# Fitting a nanobody to the helical surface of an ANR family regulator

A helical surface that mixes charged, polar and hydrophobic side chains poses a double problem: a binder must cover the nonpolar groups while supplying hydrogen bonds to the polar groups it removes from water. The target here is an ANR family transcriptional regulator from Enterobacteriaceae, and the binder is a 125-residue nanobody. All structures and binding effects are computed predictions, not experimental findings.

Target sequence: MHTDLLVKQRVQTGLRLAEQAAEMERGGYFSTASMLWSNSANFPCKPLNREWRLNRAHSCSSLSDLRPESEVAE

Starting nanobody: QVQLVESGGGSVQAGGSLRLSCAASGSTSDVLWMGWFRQAPGKEREGVAALLVDFGVKYYANSVKGRFTVSLDNAKNTVYLQMNSLKPEDTALYYCAARTGTTHRILSPSSYNYWGQGTQVTVSA

The two are predicted to dock like this:
């Protein structure tokens, strides 16, 4: 029971990071998005979700080379 | 419900430094972003700096990059704004703000749910 709660909390933390990463990607902040996707993949999740997070991190890393991150202006 | 209390404002000559503090209390575990905003007389509130809690991601307005630093002391639930090389244009009422959800509009006042009452910073020539 106690161990299951700790794993659930780590899963939730990973999900919060992935959700923020997706939001940064939507906004065009690809360097930050790549870092957050990578960090989210270090938390417990299903194997397909981990693969997805790493694929997004790689894609965002490539996009950040083409569109340098700028100040949020809105 | 999150409560934010700013301190550290004051008057300083141009070129000087000040450090603002924002103590957060209440239901702080869900706070994802904390930021600093400012409003000069007759102007709209504008974002100055913000950070993603627990992950070290920081954003700055172009007008303050290299001069201001935002940081967080997790043990005290306190966010700081170190303001160096102050200019008269930095004169404003400075607010601390917090957000519990995701946003990519990190320096937009409309993204933030919780606000302090503000602390005055005055920079004389």
């Amino acid at each position: 029971m106690h161990t299951d709660l700790l794993v659930k909390q780590r899963v939730q933390t990973g999900l919060r990071l992935a959700e923020q990463a997706a939001e940064m990607e939507r906004g065009g902040y690809f360097s930050t998005a790549s870092m957050l996707w990578s960090n989210s993949a270090n938390f417990p999740c299903k194997p397909l979700n981990r693969e997805w997070r790493l694929n997004r991190a790689h894609s965002c890393s490539s996009l950040s080379d083409l569109r340098p991150e700028s100040e949020v202006a809105e | 419900q999150v409560q934010l209390v700013e301190s550290g404002g004051g008057s300083v000559q141009a070129g000087g430094s000040l450090r603002l503090s924002c103590a957060a209390s209440g239901s702080t575990s869900d706070v994802l972003w904390m930021g600093w905003f400012r409003q000069a007389p007759g102007k709209e509130r504008e974002g100055v700096a913000a950070l993603l809690v627990d992950f070290g991601v920081k954003y700055y307005a172009n007008s303050v990059k290299g001069r201001f630093t935002v940081s967080l002391d997790n043990a005290k639930n306190t966010v700081y704004l170190q303001m160096n090389s102050l200019k008269p244009e930095d004169t404003a009422l400075y607010y601390c703000a917090a957000r519990t959800g995701t946003t990519h509009r990190i320096l937009s006042p409309s993204s933030y749910n919780y606000w302090g009452q503000g602390t005055q910073v005055t920079v004389s020539a």

Numbering is sequential along each chain, and residues belong to the nanobody unless marked as the target's. Initially, CDR1 hydrogen-bonds to target Arg16 and Gln20, CDR2 covers a patch including target Leu17, Met35 and Leu36, and CDR3 lies around target Glu23. Each trial modifies the incumbent, the best design so far.

## Trial 1: Phe55Tyr + Thr103Ile

Relative to the starting design, Phe55Tyr + Thr103Ile weakens the predicted association. In CDR2, Tyr55 keeps target Leu17 and adds target Met35 and Asn39; in CDR3, Ile103 retains the backbone hydrogen bond to target Gln20. Packing lost elsewhere, against target Glu23, Met24 and Gly27, may outweigh the additions.

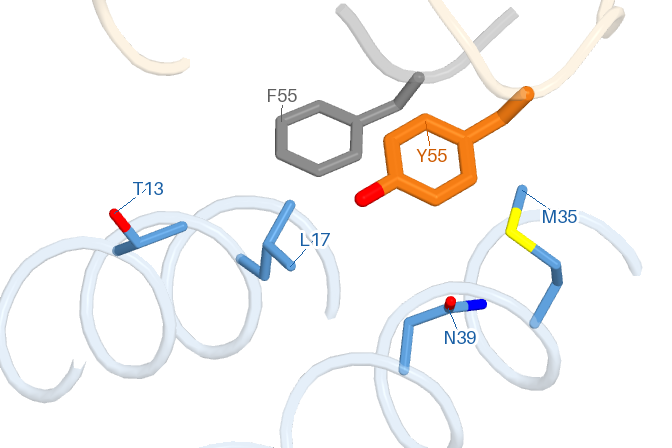
Phe55Tyr near target Leu17, Met35 and Asn39, with the old side chain gray, the new one orange and target residues blue. Throughout, dashed lines are the polar contacts of just the one model drawn; the description keeps to bonds found in a majority of the models.

## Trial 2: Leu52His + Ser108Arg

As a result of Leu52His + Ser108Arg, predicted affinity falls sharply. Leu52 in CDR2 rests against target Gln20 and Leu36, whereas Ser108 in CDR3 has no stable partner. The variant cannot be placed reliably, so a mismatch between polar histidine and the target's leucine remains a conjecture.

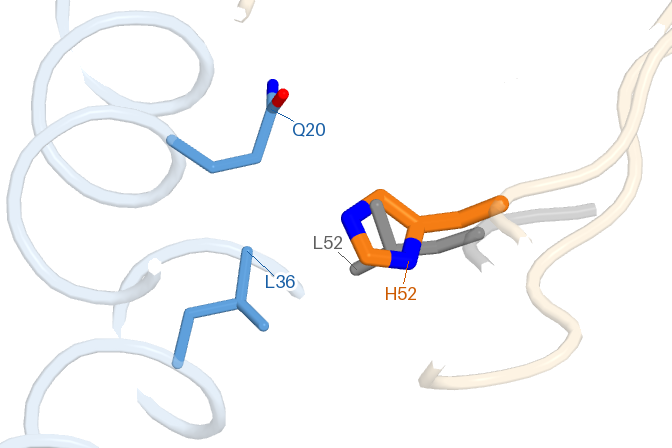
Leu52His with target Gln20 and Leu36.

## Trial 3: Trp33Ser + His104Gln

Once Trp33Ser + His104Gln is made, the modelled interaction is severely undermined. In the incumbent, Trp33 in CDR1 hydrogen-bonds to target Gln20, and His104 in CDR3 to target Glu23. No dependable complex emerges without them, perhaps because these rings combine polar bonding with broad packing.

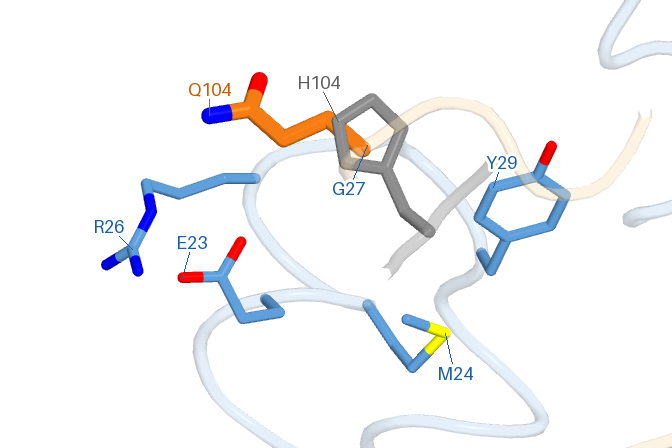
His104Gln with target Glu23, Met24, Gly27 and Tyr29.

## Trial 4: Thr102Asn + His104Ser

The Thr102Asn + His104Ser variant is expected to bind far more weakly than the incumbent. The original CDR3 residues cover a stretch from target Glu19 to Tyr29. The new binding geometry is uncertain, but serine is plausibly too short to replace histidine.

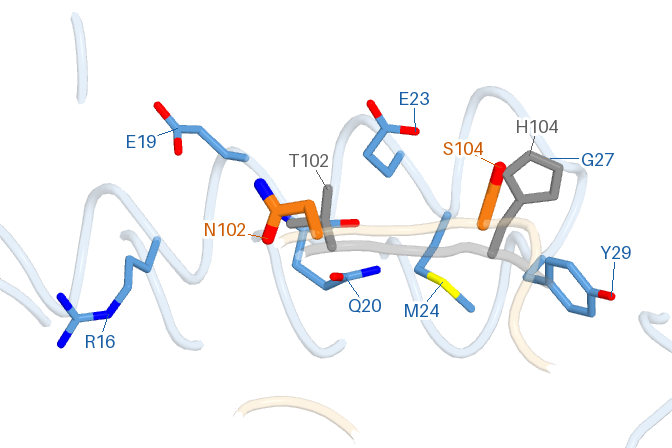
Thr102Asn + His104Ser with target Glu19, Gln20, Glu23 and Tyr29.

## Trial 5: Phe55Tyr + Ser108His

Relative to the incumbent, Phe55Tyr + Ser108His strengthens the predicted association and is carried forward. Tyr55 extends the ring's packing from target Leu17 to Met35 and Leu36, while position 108 still lacks a stable contact. Because the same tyrosine appears in trial 1, the accompanying change seems to matter.

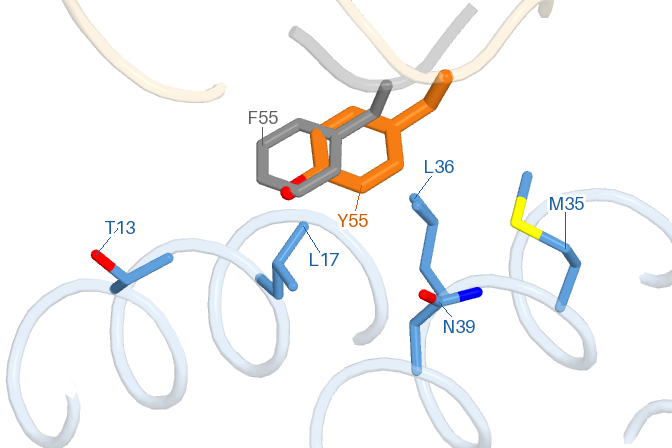
Phe55Tyr with target Leu17, Met35 and Leu36.

## Trial 6: Gly56His + Thr103Leu

With Gly56His + Thr103Leu, computed affinity decreases. Position 56 in CDR2 remains without a stable partner, and Leu103 keeps the backbone bond to target Gln20. As in trial 1, packing against target Met24 and Gly27 is lost, suggesting that a larger residue at 103 unsettles other contacts.

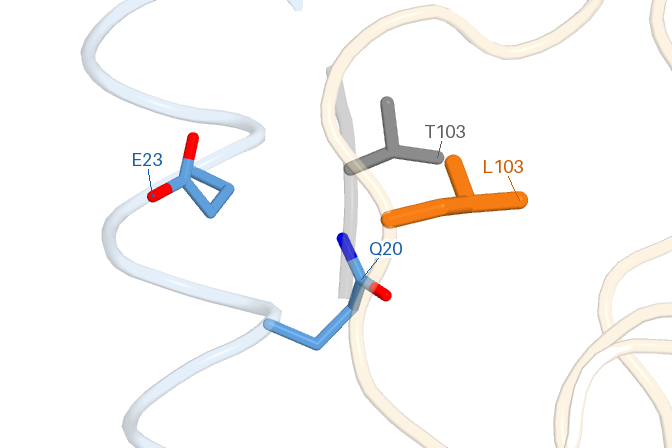
Thr103Leu with target Gln20 and Glu23.

## Trial 7: Ser29Thr + Asp30Glu

After Ser29Thr + Asp30Glu, the modelled interaction is essentially preserved, and the incumbent stays. In CDR1, position 29 still grazes target Arg16, and position 30 keeps its backbone hydrogen bond to that residue. Such a bond plausibly depends little on side-chain length.

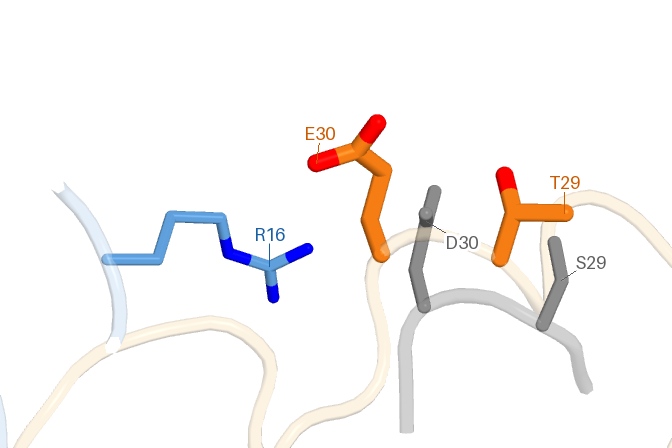
Ser29Thr + Asp30Glu with target Arg16.

## Trial 8: Thr102Val + Asn113Asp

The Thr102Val + Asn113Asp variant is predicted to bind more strongly and becomes the incumbent. Valine replaces threonine's hydroxyl with a methyl and still meets target Glu19, Gln20 and Glu23, perhaps suiting their aliphatic stems. Nearby, Thr100 gains a backbone bond to target Arg16. Position 113 in CDR3 makes no lasting contact, although it may contribute indirectly.

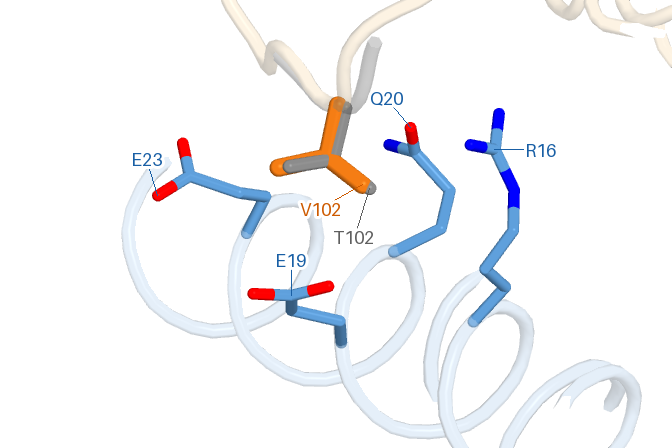
Thr102Val with target Arg16, Glu19, Gln20 and Glu23.

## Trial 9: Tyr55Phe + Lys58Thr

Compared with the incumbent, Tyr55Phe + Lys58Thr strengthens the computed association and is retained. Tyr55 by now contacts only target Leu17, whereas phenylalanine also reaches target Met35, Leu36 and Asn39. This broader packing may help, but its effect cannot be separated from that of CDR2 position 58, which has no stable contact before or after.

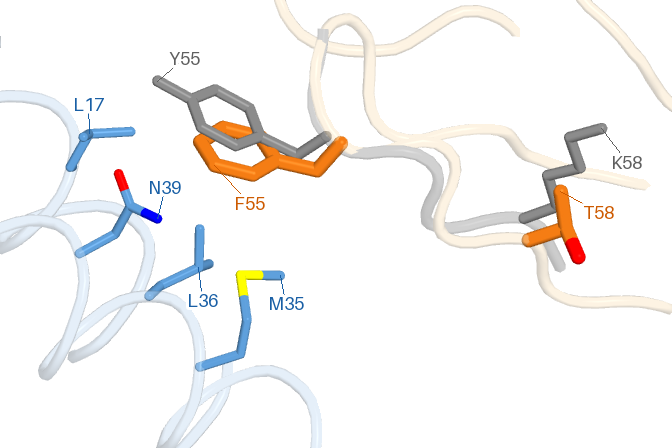
Tyr55Phe + Lys58Thr with target Leu17, Met35, Leu36 and Asn39.

## Trial 10: Leu52Phe + Arg105Ser

As a result of Leu52Phe + Arg105Ser, predicted affinity drops steeply. Phe52 keeps target Leu36 and adds target Leu17 and Gln20, while Leu32 loses target Gln20. Neither residue at CDR3 position 105 engages the target steadily. The contacts do not explain so large a loss, though the ring may crowd its site.

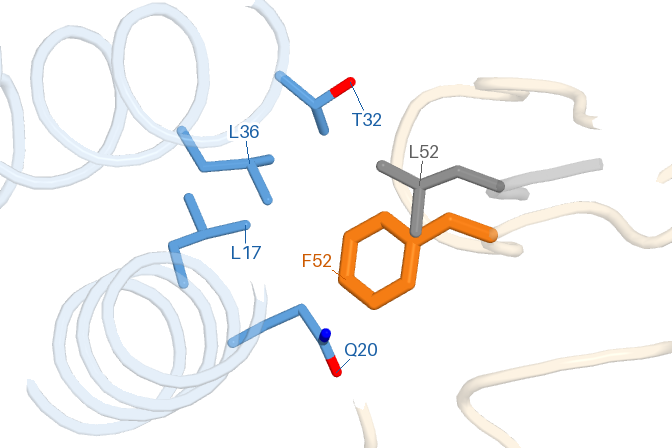
Leu52Phe with target Leu17, Gln20 and Leu36.

## Trial 11: Tyr59Thr + Ile106Val

Once Tyr59Thr + Ile106Val is made, the predicted interaction is greatly weakened. Tyr59 in CDR2 lies against target Met24 and Tyr29 and hydrogen-bonds to target Thr32 and Glu69. The shorter threonine trades all this for target Val72, probably the main cost, since position 106 in CDR3 only brushes the target in either form.

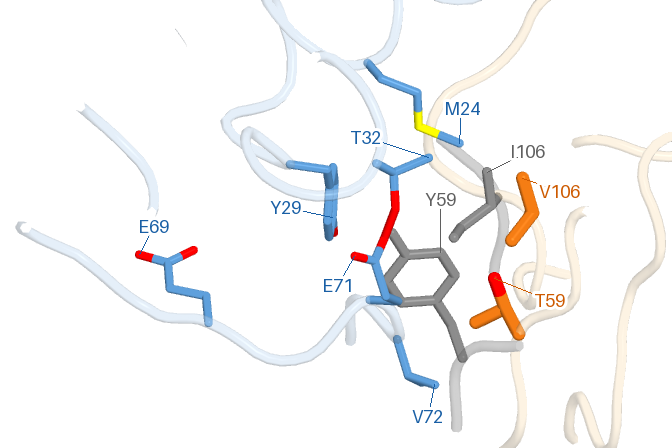
Tyr59Thr + Ile106Val with target Met24, Tyr29, Thr32, Glu69 and Val72.

## Trial 12: Asp30Asn + His104Thr

The Asp30Asn + His104Thr variant is expected to bind much more weakly than the incumbent. Asn30 preserves the backbone bond to target Arg16. Thr104 still touches target Glu23 and Tyr29 but lacks histidine's hydrogen bonds to that glutamate, the likelier source of the loss.

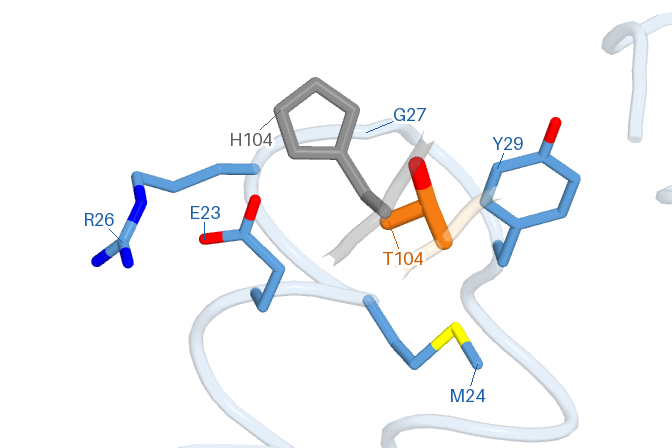
His104Thr with target Glu23, Met24 and Tyr29.

## Trial 13: Thr28Ile + His104Val

Relative to the incumbent, Thr28Ile + His104Val greatly weakens the modelled association. Position 28 in CDR1 has no stable partner either way. Val104 sits against target Glu23 and Tyr29, but its side chain cannot donate a hydrogen bond, which may leave the carboxylate poorly satisfied.

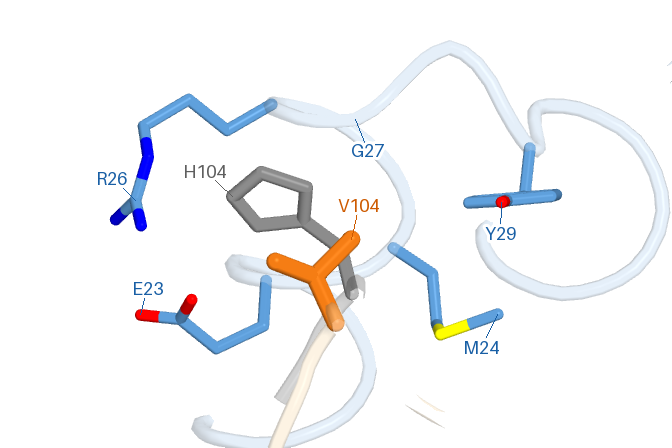
His104Val with target Glu23, Gly27 and Tyr29.

## Trial 14: His104Val + His108Gly

With His104Val + His108Gly, computed affinity falls sharply. Val104 gains a main-chain hydrogen bond with target Ala73, and Gly108, like the histidine it replaces, only skims target Glu74. The new bond apparently cannot compensate for those lost at target Glu23.

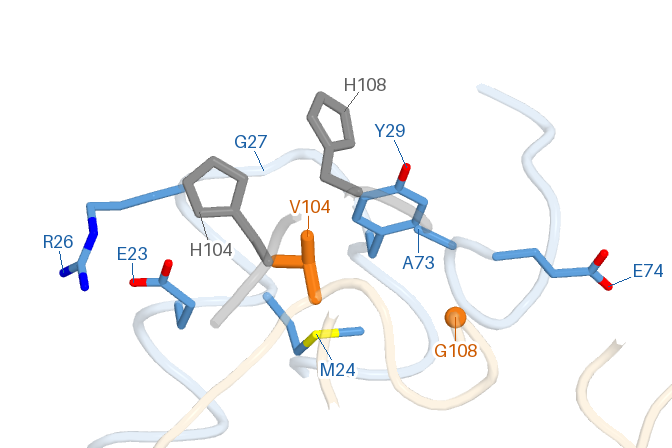
His104Val + His108Gly with target Glu23, Tyr29, Ala73 and Glu74.

## Trial 15: Tyr59Leu + Thr100Glu

After Tyr59Leu + Thr100Glu, the predicted interaction is severely undermined. Lacking the ring and hydroxyl, Leu59 merely grazes target Thr32 and Glu69. Glu100 in CDR3 loses the backbone bond to target Arg16, as does Asp30, and forms no salt bridge in return. Either change could be responsible.

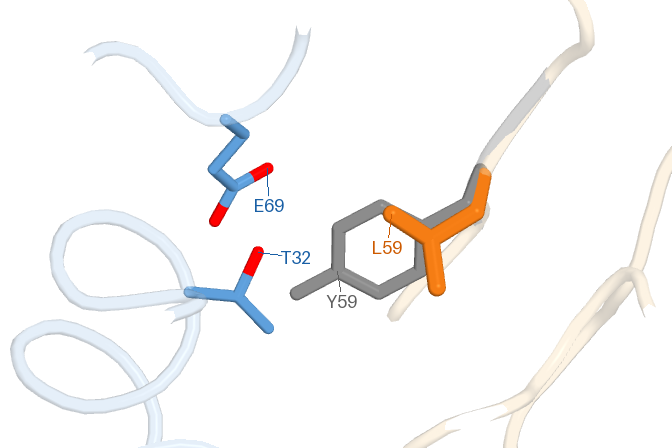
Tyr59Leu with target Thr32 and Glu69, the old binder superimposed on the new pose.

## Trial 16: Val102Ala + Thr103Tyr

The Val102Ala + Thr103Tyr variant is predicted to bind far more weakly than the incumbent. Alanine keeps target Glu19 and Gln20 but no longer reaches target Glu23, while Tyr103 only maintains the backbone bond to target Gln20. Reduced packing at 102 and unused bulk at 103 may both contribute.

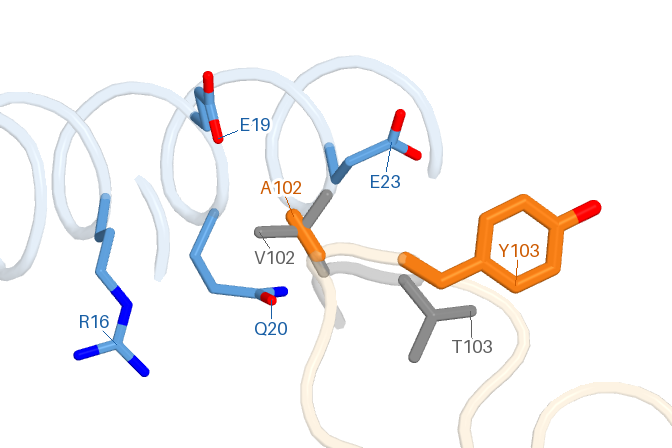
Val102Ala + Thr103Tyr with target Glu19, Gln20 and Glu23.

## Trial 17: Phe55Gly + His108Ser

Relative to the incumbent, Phe55Gly + His108Ser greatly weakens the predicted association. Glycine abandons target Met35 and Leu36 and scarcely reaches target Leu17 and Asn39, while Ser108 loses a marginal contact with target Glu74. The nanobody shifts position, suggesting that the ring acts as an anchor.

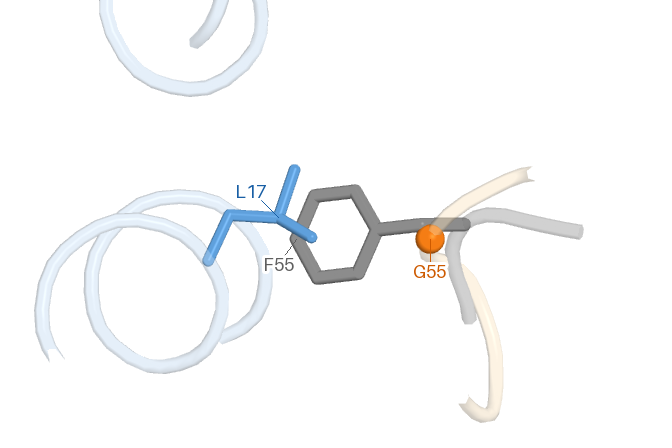
Phe55Gly with target Leu17, the old binder superimposed on the new pose.

## Lys58Thr + Thr102Val + Ser108His + Asn113Asp

The best design overall comes from trial 9 and carries these net changes. It is predicted to bind far better than the starting nanobody, with moderate confidence in the modelled interface.

Final sequence: QVQLVESGGGSVQAGGSLRLSCAASGSTSDVLWMGWFRQAPGKEREGVAALLVDFGVTYYANSVKGRFTVSLDNAKNTVYLQMNSLKPEDTALYYCAARTGVTHRILHPSSYDYWGQGTQVTVSA

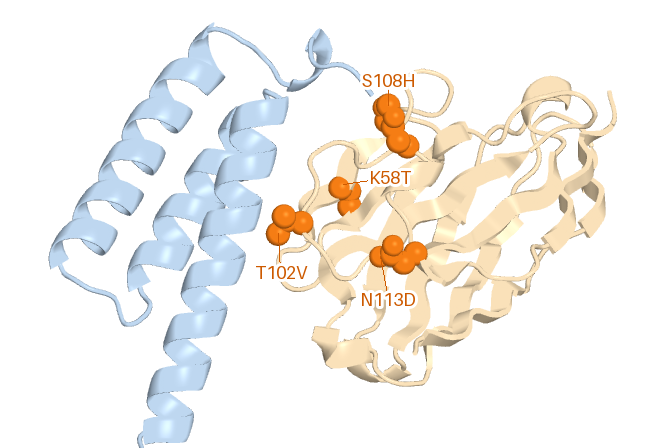
The final complex, with the target pale blue, the nanobody pale orange and side chains that differ from the start as orange spheres.

## What the target asks of a binder

Because all changes come in pairs, preferences at single positions are inferences. The predictions favor histidine at 104, hydrogen-bonded to target Glu23; tyrosine at 59, bridging target Thr32 and Glu69; and an aromatic ring at 55, over target Leu17, Met35 and Leu36. They also support keeping Trp33 against target Gln20, with moderately sized aliphatic residues at 52 (leucine) and 102 (valine). Positions 30, 100 and 103 supply backbone hydrogen bonds, and 30 accepts either acidic residue. Thr58, His108 and Asp113 accompany predicted gains without a clear contact role.

The predictions disfavor removing the rings at 33, 55, 59 or 104, enlarging Leu52 or Thr103, and shrinking Val102. Extra contacts alone do not ensure better predicted binding, particularly when the target's glutamates lose their hydrogen-bond partners.